# Mutating a minibinder against a bacterial methyltransferase domain protein

The target is a bacterial methyltransferase domain-containing protein, and the sequence here may be just one domain of it.

Target sequence: MPLTGRLRNLGYDAFLRVDTGGIVETDIADGCHAATCDYTTVATALQRLEPGPDDVLVDIGCGKGRVVCVAARMQVGRVIGLDLGPAVVRIASDNLQRLRGARSPAEVVLADAVTYDYRDVTCAYLFNPFEHFVLDRVLMKIRDDRAGRPFRCLFLNLSDVQRETFTRHDWLTLTDEGVLTGHRFAQYRSRLA

The starting minibinder, 63 residues long: MSKDDKAERELRDIVRQAREDYDPEELERRLRELERELTKGADPEERRILREVFELFFEALRR

The site is mainly a helix near the target's N-terminus. It offers a largely hydrophobic surface made of L3, L7, L10, G11, Y12, A14 and F15, bordered by the positive charges of R6 and R8. Target R17, V18 and R100 lie in nearby loops.

The binder meets this site with helices 1 and 3. From helix 1, D5 and E8 form salt bridges with target R6, while L11, R12 and V15 rest against target L7, L10 and A14, respectively. Helix 3 follows the target from T4 to F15, using I49, L50, E52, V53, L56, F57, E59 and A60.

All complexes here are computed models, so the binding outcomes are predictions and not measurements. Each round mutates the parent, meaning the best design so far.

## Round 1: R12Y+E46A+R63W

Set against the starting design, R12Y+E46A+R63W is predicted to bind more weakly. Binder Y12 keeps the arginine's contact with target L10 and adds a hydrogen bond to target D19. W63 settles against target R17 and R100, which R63 only grazes, and A46 brushes target T4. Elsewhere, binder E52 loses its hydrogen bond to target Y12. The contacts mostly look like gains and do not readily explain the result. The parent stays.

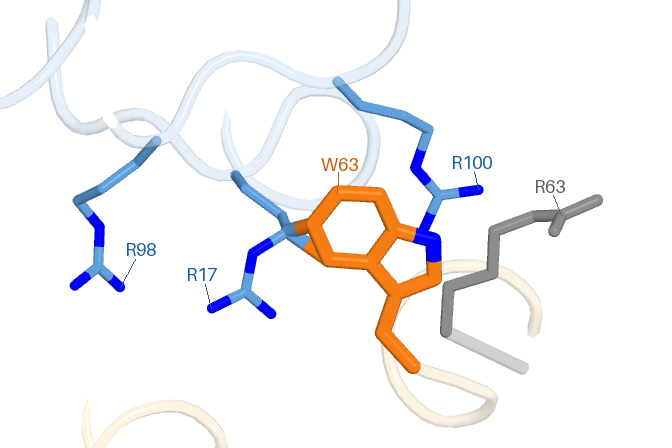
Binder R63W beside target R17, R98 and R100, with the old side chain gray, the new one orange and target residues blue. Here and below, any dashes link polar atoms that lie close in one sampled model; a bond that most other predictions lack is treated as absent in the text.

## Round 2: E8Q+R19Q+F57W

The predicted affinity of E8Q+R19Q+F57W trails the parent's by a wide margin. Neutral Q8 gives up the salt bridge to target R6, and binder D5 loses its own as well. Q19 lacks even the arginine's faint contacts. W57 keeps the phenylalanine's packing and adds a hydrogen bond to the backbone of target L7, but binder V15 leaves target A14. Lost charge pairing is a plausible cause, though the mutations cannot be separated. None is kept.

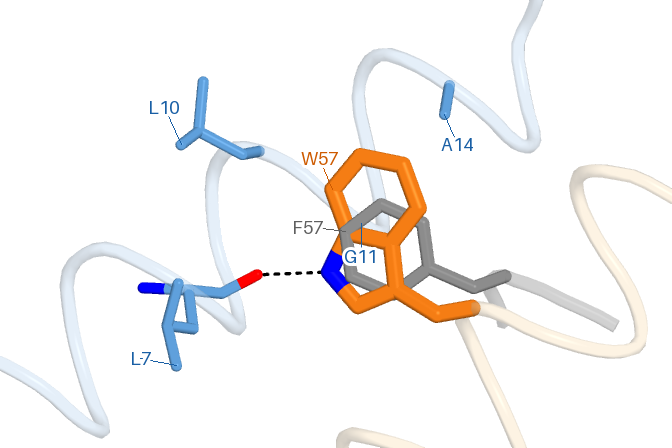
Binder F57W with target L7, L10, G11 and A14.

## Round 3: I49T+L56F+E59Q

For I49T+L56F+E59Q, the prediction is a large loss of affinity. The smaller T49 still reaches target T4 but no longer R8. Binder positions 56 and 59 both let go of target F15, and E52 loses its bonds to target R8 and Y12. New contacts, including a salt bridge from binder R12 to target D19, apparently cannot make up for a looser helix 3. The parent is unchanged.

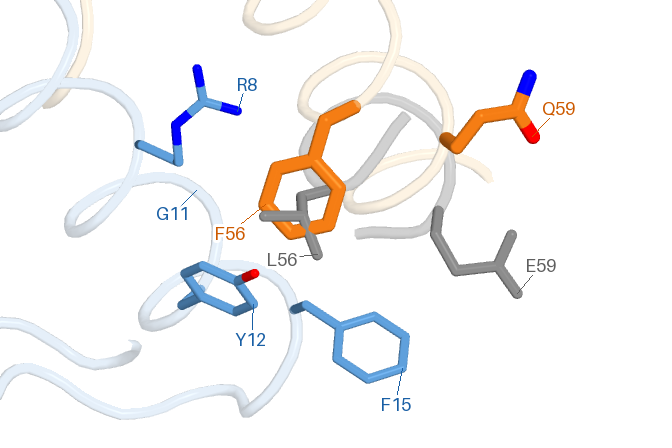
Binder L56F and E59Q with target R8, G11, Y12 and F15.

## Round 4: L61V

With L61V, predicted binding improves. Neither leucine nor the smaller valine makes lasting contact with the target from this helix 3 position. Binder R48 is no longer close to target R8, which may ease repulsion, yet E52 loses its salt bridge to that arginine and its hydrogen bond to target Y12. The contacts give no clear explanation, and the effect may be indirect. L61V is carried forward in the new parent.

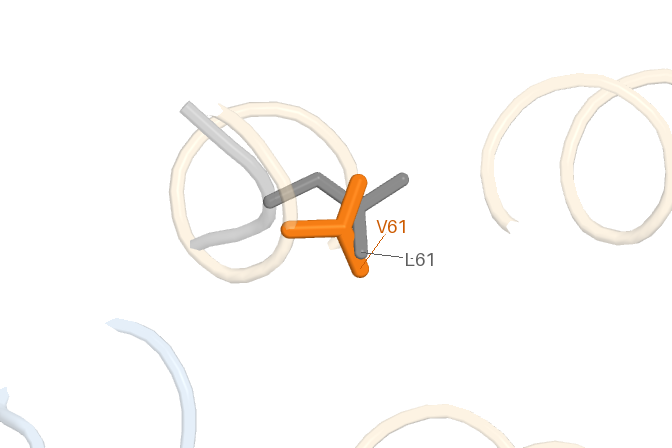
Binder L61V, with no target residue near enough to draw.

## Round 5: L38W+E52L+L56T

Compared with the new parent, L38W+E52L+L56T is expected to bind far more weakly. The variant cannot be placed reliably on the target, so only the old contacts offer clues. In the parent, L38 and E52 merely skim the target, whereas L56 lies against target G11, Y12 and F15. A short, polar threonine may cover that patch poorly, though the bulky W38 could also interfere. The variant is dropped.

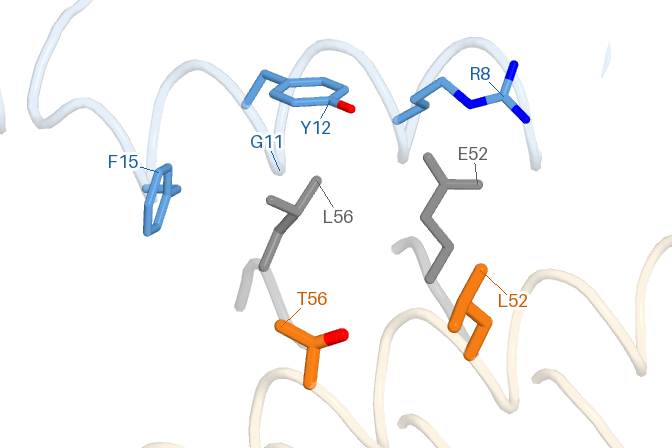
Binder L56T and E52L, laid onto the parent's pose, with target R8, G11, Y12 and F15.

## Round 6: R19Y+L56V+F57I

The computed affinity of R19Y+L56V+F57I falls far below the parent's. In the current parent, R19 forms a salt bridge with target D19 and a hydrogen bond with the backbone of target V18. Tyrosine keeps the hydrogen bond and leans on target R17, but cannot pair charges. V56 loses target Y12, and I57 loses target L10 and A14. These smaller, beta-branched side chains probably cover the target helix less well. The parent stands.

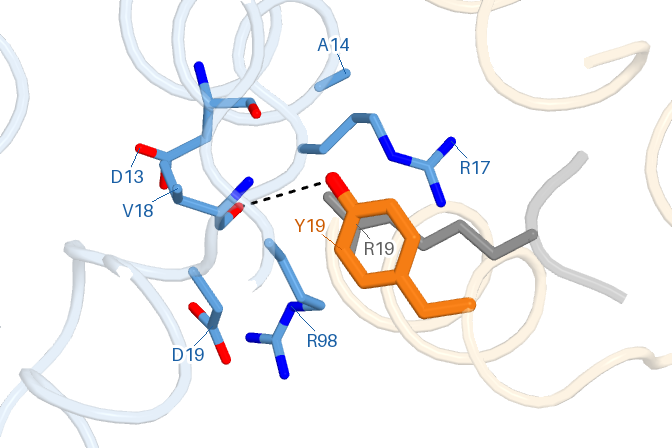
Binder R19Y among target D13, A14, R17, V18, D19 and R98.

## Round 7: D4E+L56A+F57M

D4E+L56A+F57M brings a steep predicted loss of affinity. No dependable bound arrangement emerges. D4E lengthens a side chain that touches target L3 in the parent, while keeping its charge. The other mutations remove most of the leucine and the aromatic ring that together cover target G11, which seems the likelier source of trouble. Nothing is carried forward.

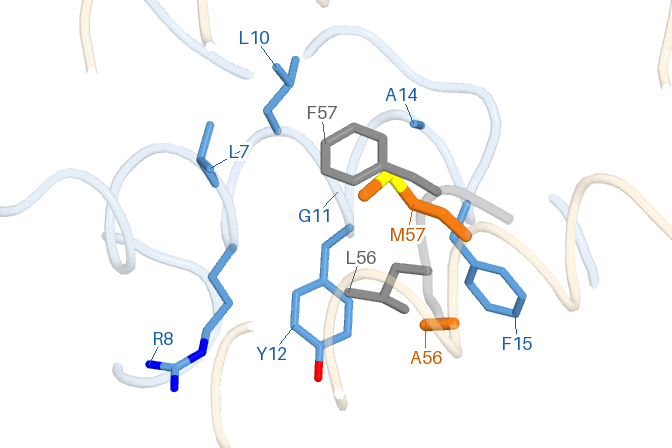
Binder F57M and L56A, laid onto the parent's pose, with target residues including L10, G11, Y12, A14 and F15.

## Round 8: E8D+V53T+R63Q

Under E8D+V53T+R63Q, predicted binding is roughly preserved. The shorter D8 retains the salt bridge to target R6 but loses touch with target L7. T53, similar in shape to valine, stays against target L7 and R8. Q63 gains contact with target R17 and R100, including a hydrogen bond to R17. Small gains and losses may cancel, or each may matter little. The parent is retained.

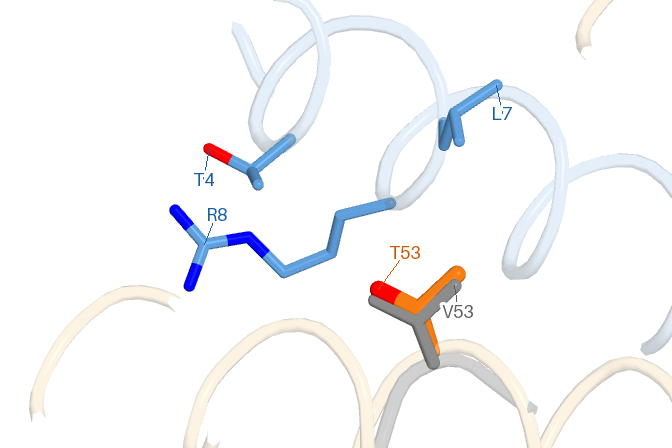
Binder V53T with target T4, L7 and R8.

## Round 9: E52I+L56I+E59W

Next to the parent, E52I+L56I+E59W shows inferior modelled binding. I52 makes no lasting contact, and W59 meets target F15 as the glutamate does. Isoleucine at 56 has leucine's volume but branches nearer the backbone, and here it misses target F15. Binder F57 also slips off target A14. Shape may therefore matter as well as hydrophobicity. These mutations are set aside.

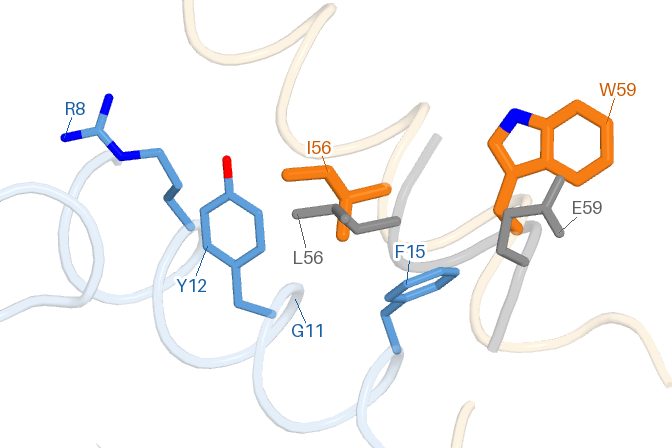
Binder L56I and E59W with target R8, G11, Y12 and F15.

## Round 10: R19K+V53Q+L56T

The affinity expected from R19K+V53Q+L56T lags far behind the parent's. The model gives no trustworthy placement. Lysine preserves the charge at binder position 19, while the other mutations put polar groups where the parent presents hydrocarbon to target L7 and F15. Burying such groups without hydrogen-bond partners is costly, which may explain the result. The parent stays.

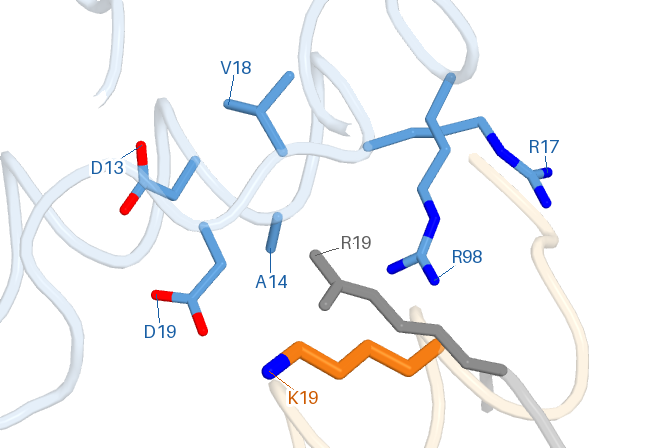
Binder R19K with target D13, A14, R17, V18, D19 and R98.

## Round 11: V53T

For V53T alone, essentially no change in affinity is predicted. Threonine keeps valine's contacts with target L7 and R8. As in round 8, binder E46 picks up target T4 and I49 picks up target R8. Position 53 thus seems to tolerate a hydroxyl when size and branching are conserved. The parent keeps its valine.

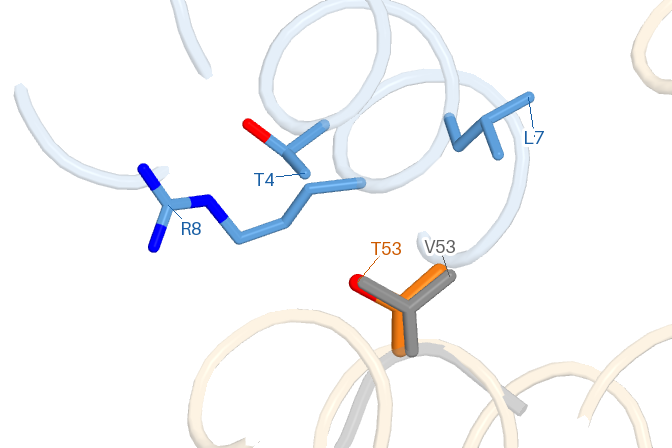
Binder V53T beside target T4, L7 and R8.

## Round 12: E8D+R19Y+E59W

With E8D+R19Y+E59W, predicted binding is severely impaired. D8 still pairs with target R6 but leaves L7, and W59 still meets target F15. Y19 loses the arginine's bonds to target V18 and D19 and only grazes R98. Since E8D is tolerated in round 8, suspicion falls on the other mutations, although neither is tested alone. The variant is discarded.

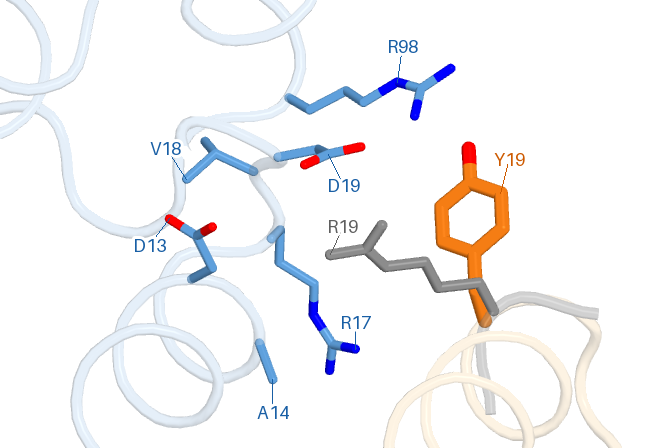
Binder R19Y with target D13, A14, R17, V18, D19 and R98.

## Round 13: L11I+R12L+L56K

Set against the parent, L11I+R12L+L56K is predicted to bind much less well. Its position on the target is too uncertain to read contacts from. In the parent, L11 and R12 lie against target L7 and L10, and reshaping them could disturb that fit. K56 also brings a charge to a hydrophobic patch, where shedding its water would probably be costly. The parent is unchanged.

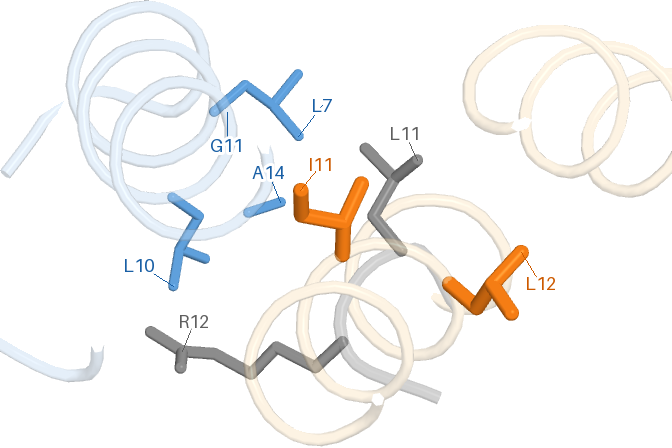
Binder L11I and R12L with target L7, L10, G11 and A14.

## Round 14: L56F

The computed affinity with L56F alone is far lower than the parent's. Phenylalanine touches target G11, Y12 and F15 just as leucine does, and binder E52 even regains its salt bridge to target R8, so the contacts do not explain the drop. A larger, flat ring may simply fit less well. Here the loss can be assigned to position 56 itself, and leucine stays.

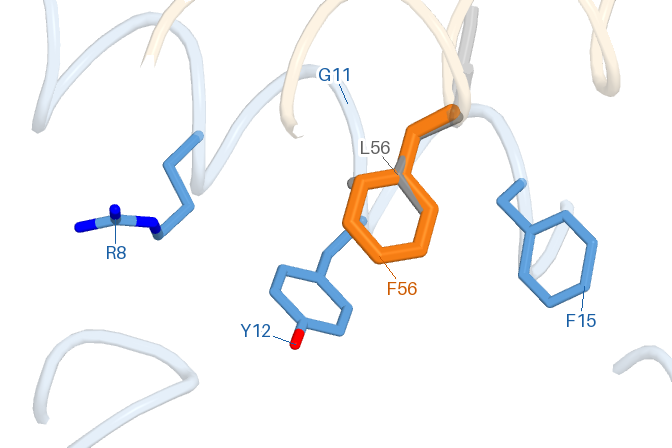
Binder L56F with target R8, G11, Y12 and F15.

## Round 15: E55P+F57Y+R63Q

For E55P+F57Y+R63Q, the prediction is a gain of affinity. Y57 gives up target A14, stays against L10 and G11, and adds hydrogen bonds to the backbone of target L7 and G11. Glycine's lack of a side chain probably leaves that backbone accessible to the hydroxyl. Q63 hydrogen-bonds to target R17 and R100, where the parent's like-charged arginine makes no lasting contact. Elsewhere, binder E8 and V53 lose contact with target L7.

P55 has no steady partner on the target, though proline can bend a helix and may act indirectly. No single mutation can take the credit, and all three are carried forward.

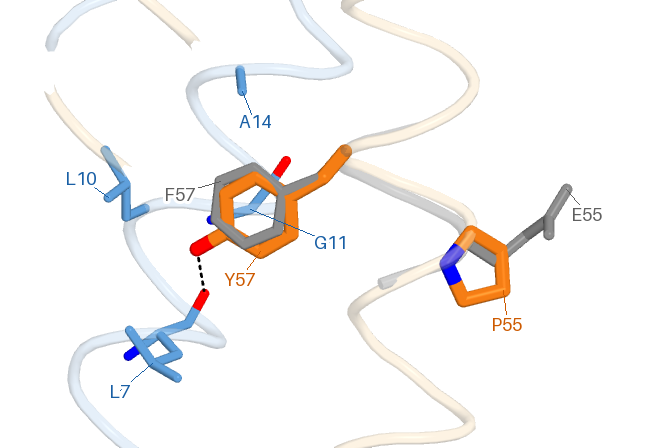
Binder F57Y and E55P with target L7, L10, G11 and A14.

## The final design: E55P+F57Y+L61V+R63Q

The best design combines rounds 4 and 15. It is predicted to bind better than the start, and its interface is modelled with confidence.

Final sequence: MSKDDKAERELRDIVRQAREDYDPEELERRLRELERELTKGADPEERRILREVFPLYFEAVRQ

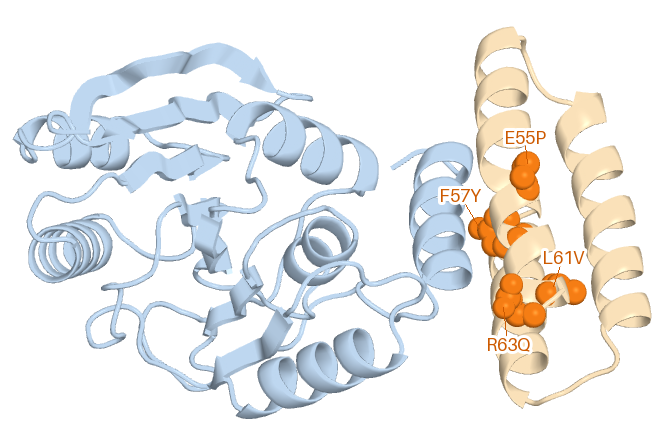
The final complex, with the target pale blue, the binder pale orange and side chains that differ from the start as orange spheres.

## What this target wants

The predictions favor close-fitting hydrophobic cover around target G11. The clearest requirement is leucine at binder position 56, facing target G11, Y12 and F15. Every variant that replaces it fares worse, although only phenylalanine is tested alone. Position 57 appears to suit phenylalanine or tyrosine, and position 53 accepts valine or threonine. Away from the interface, valine is favored over leucine at 61.

Around this core the evidence comes from combined mutations. It favors an acidic residue at binder position 8 for target R6, arginine at 19 near target V18, and possibly glutamine at 63 for target R17 and R100. The predictions argue against neutralizing position 8, removing the ring at 57, or making 56 smaller, bulkier, beta-branched or charged, even when new contacts appear elsewhere.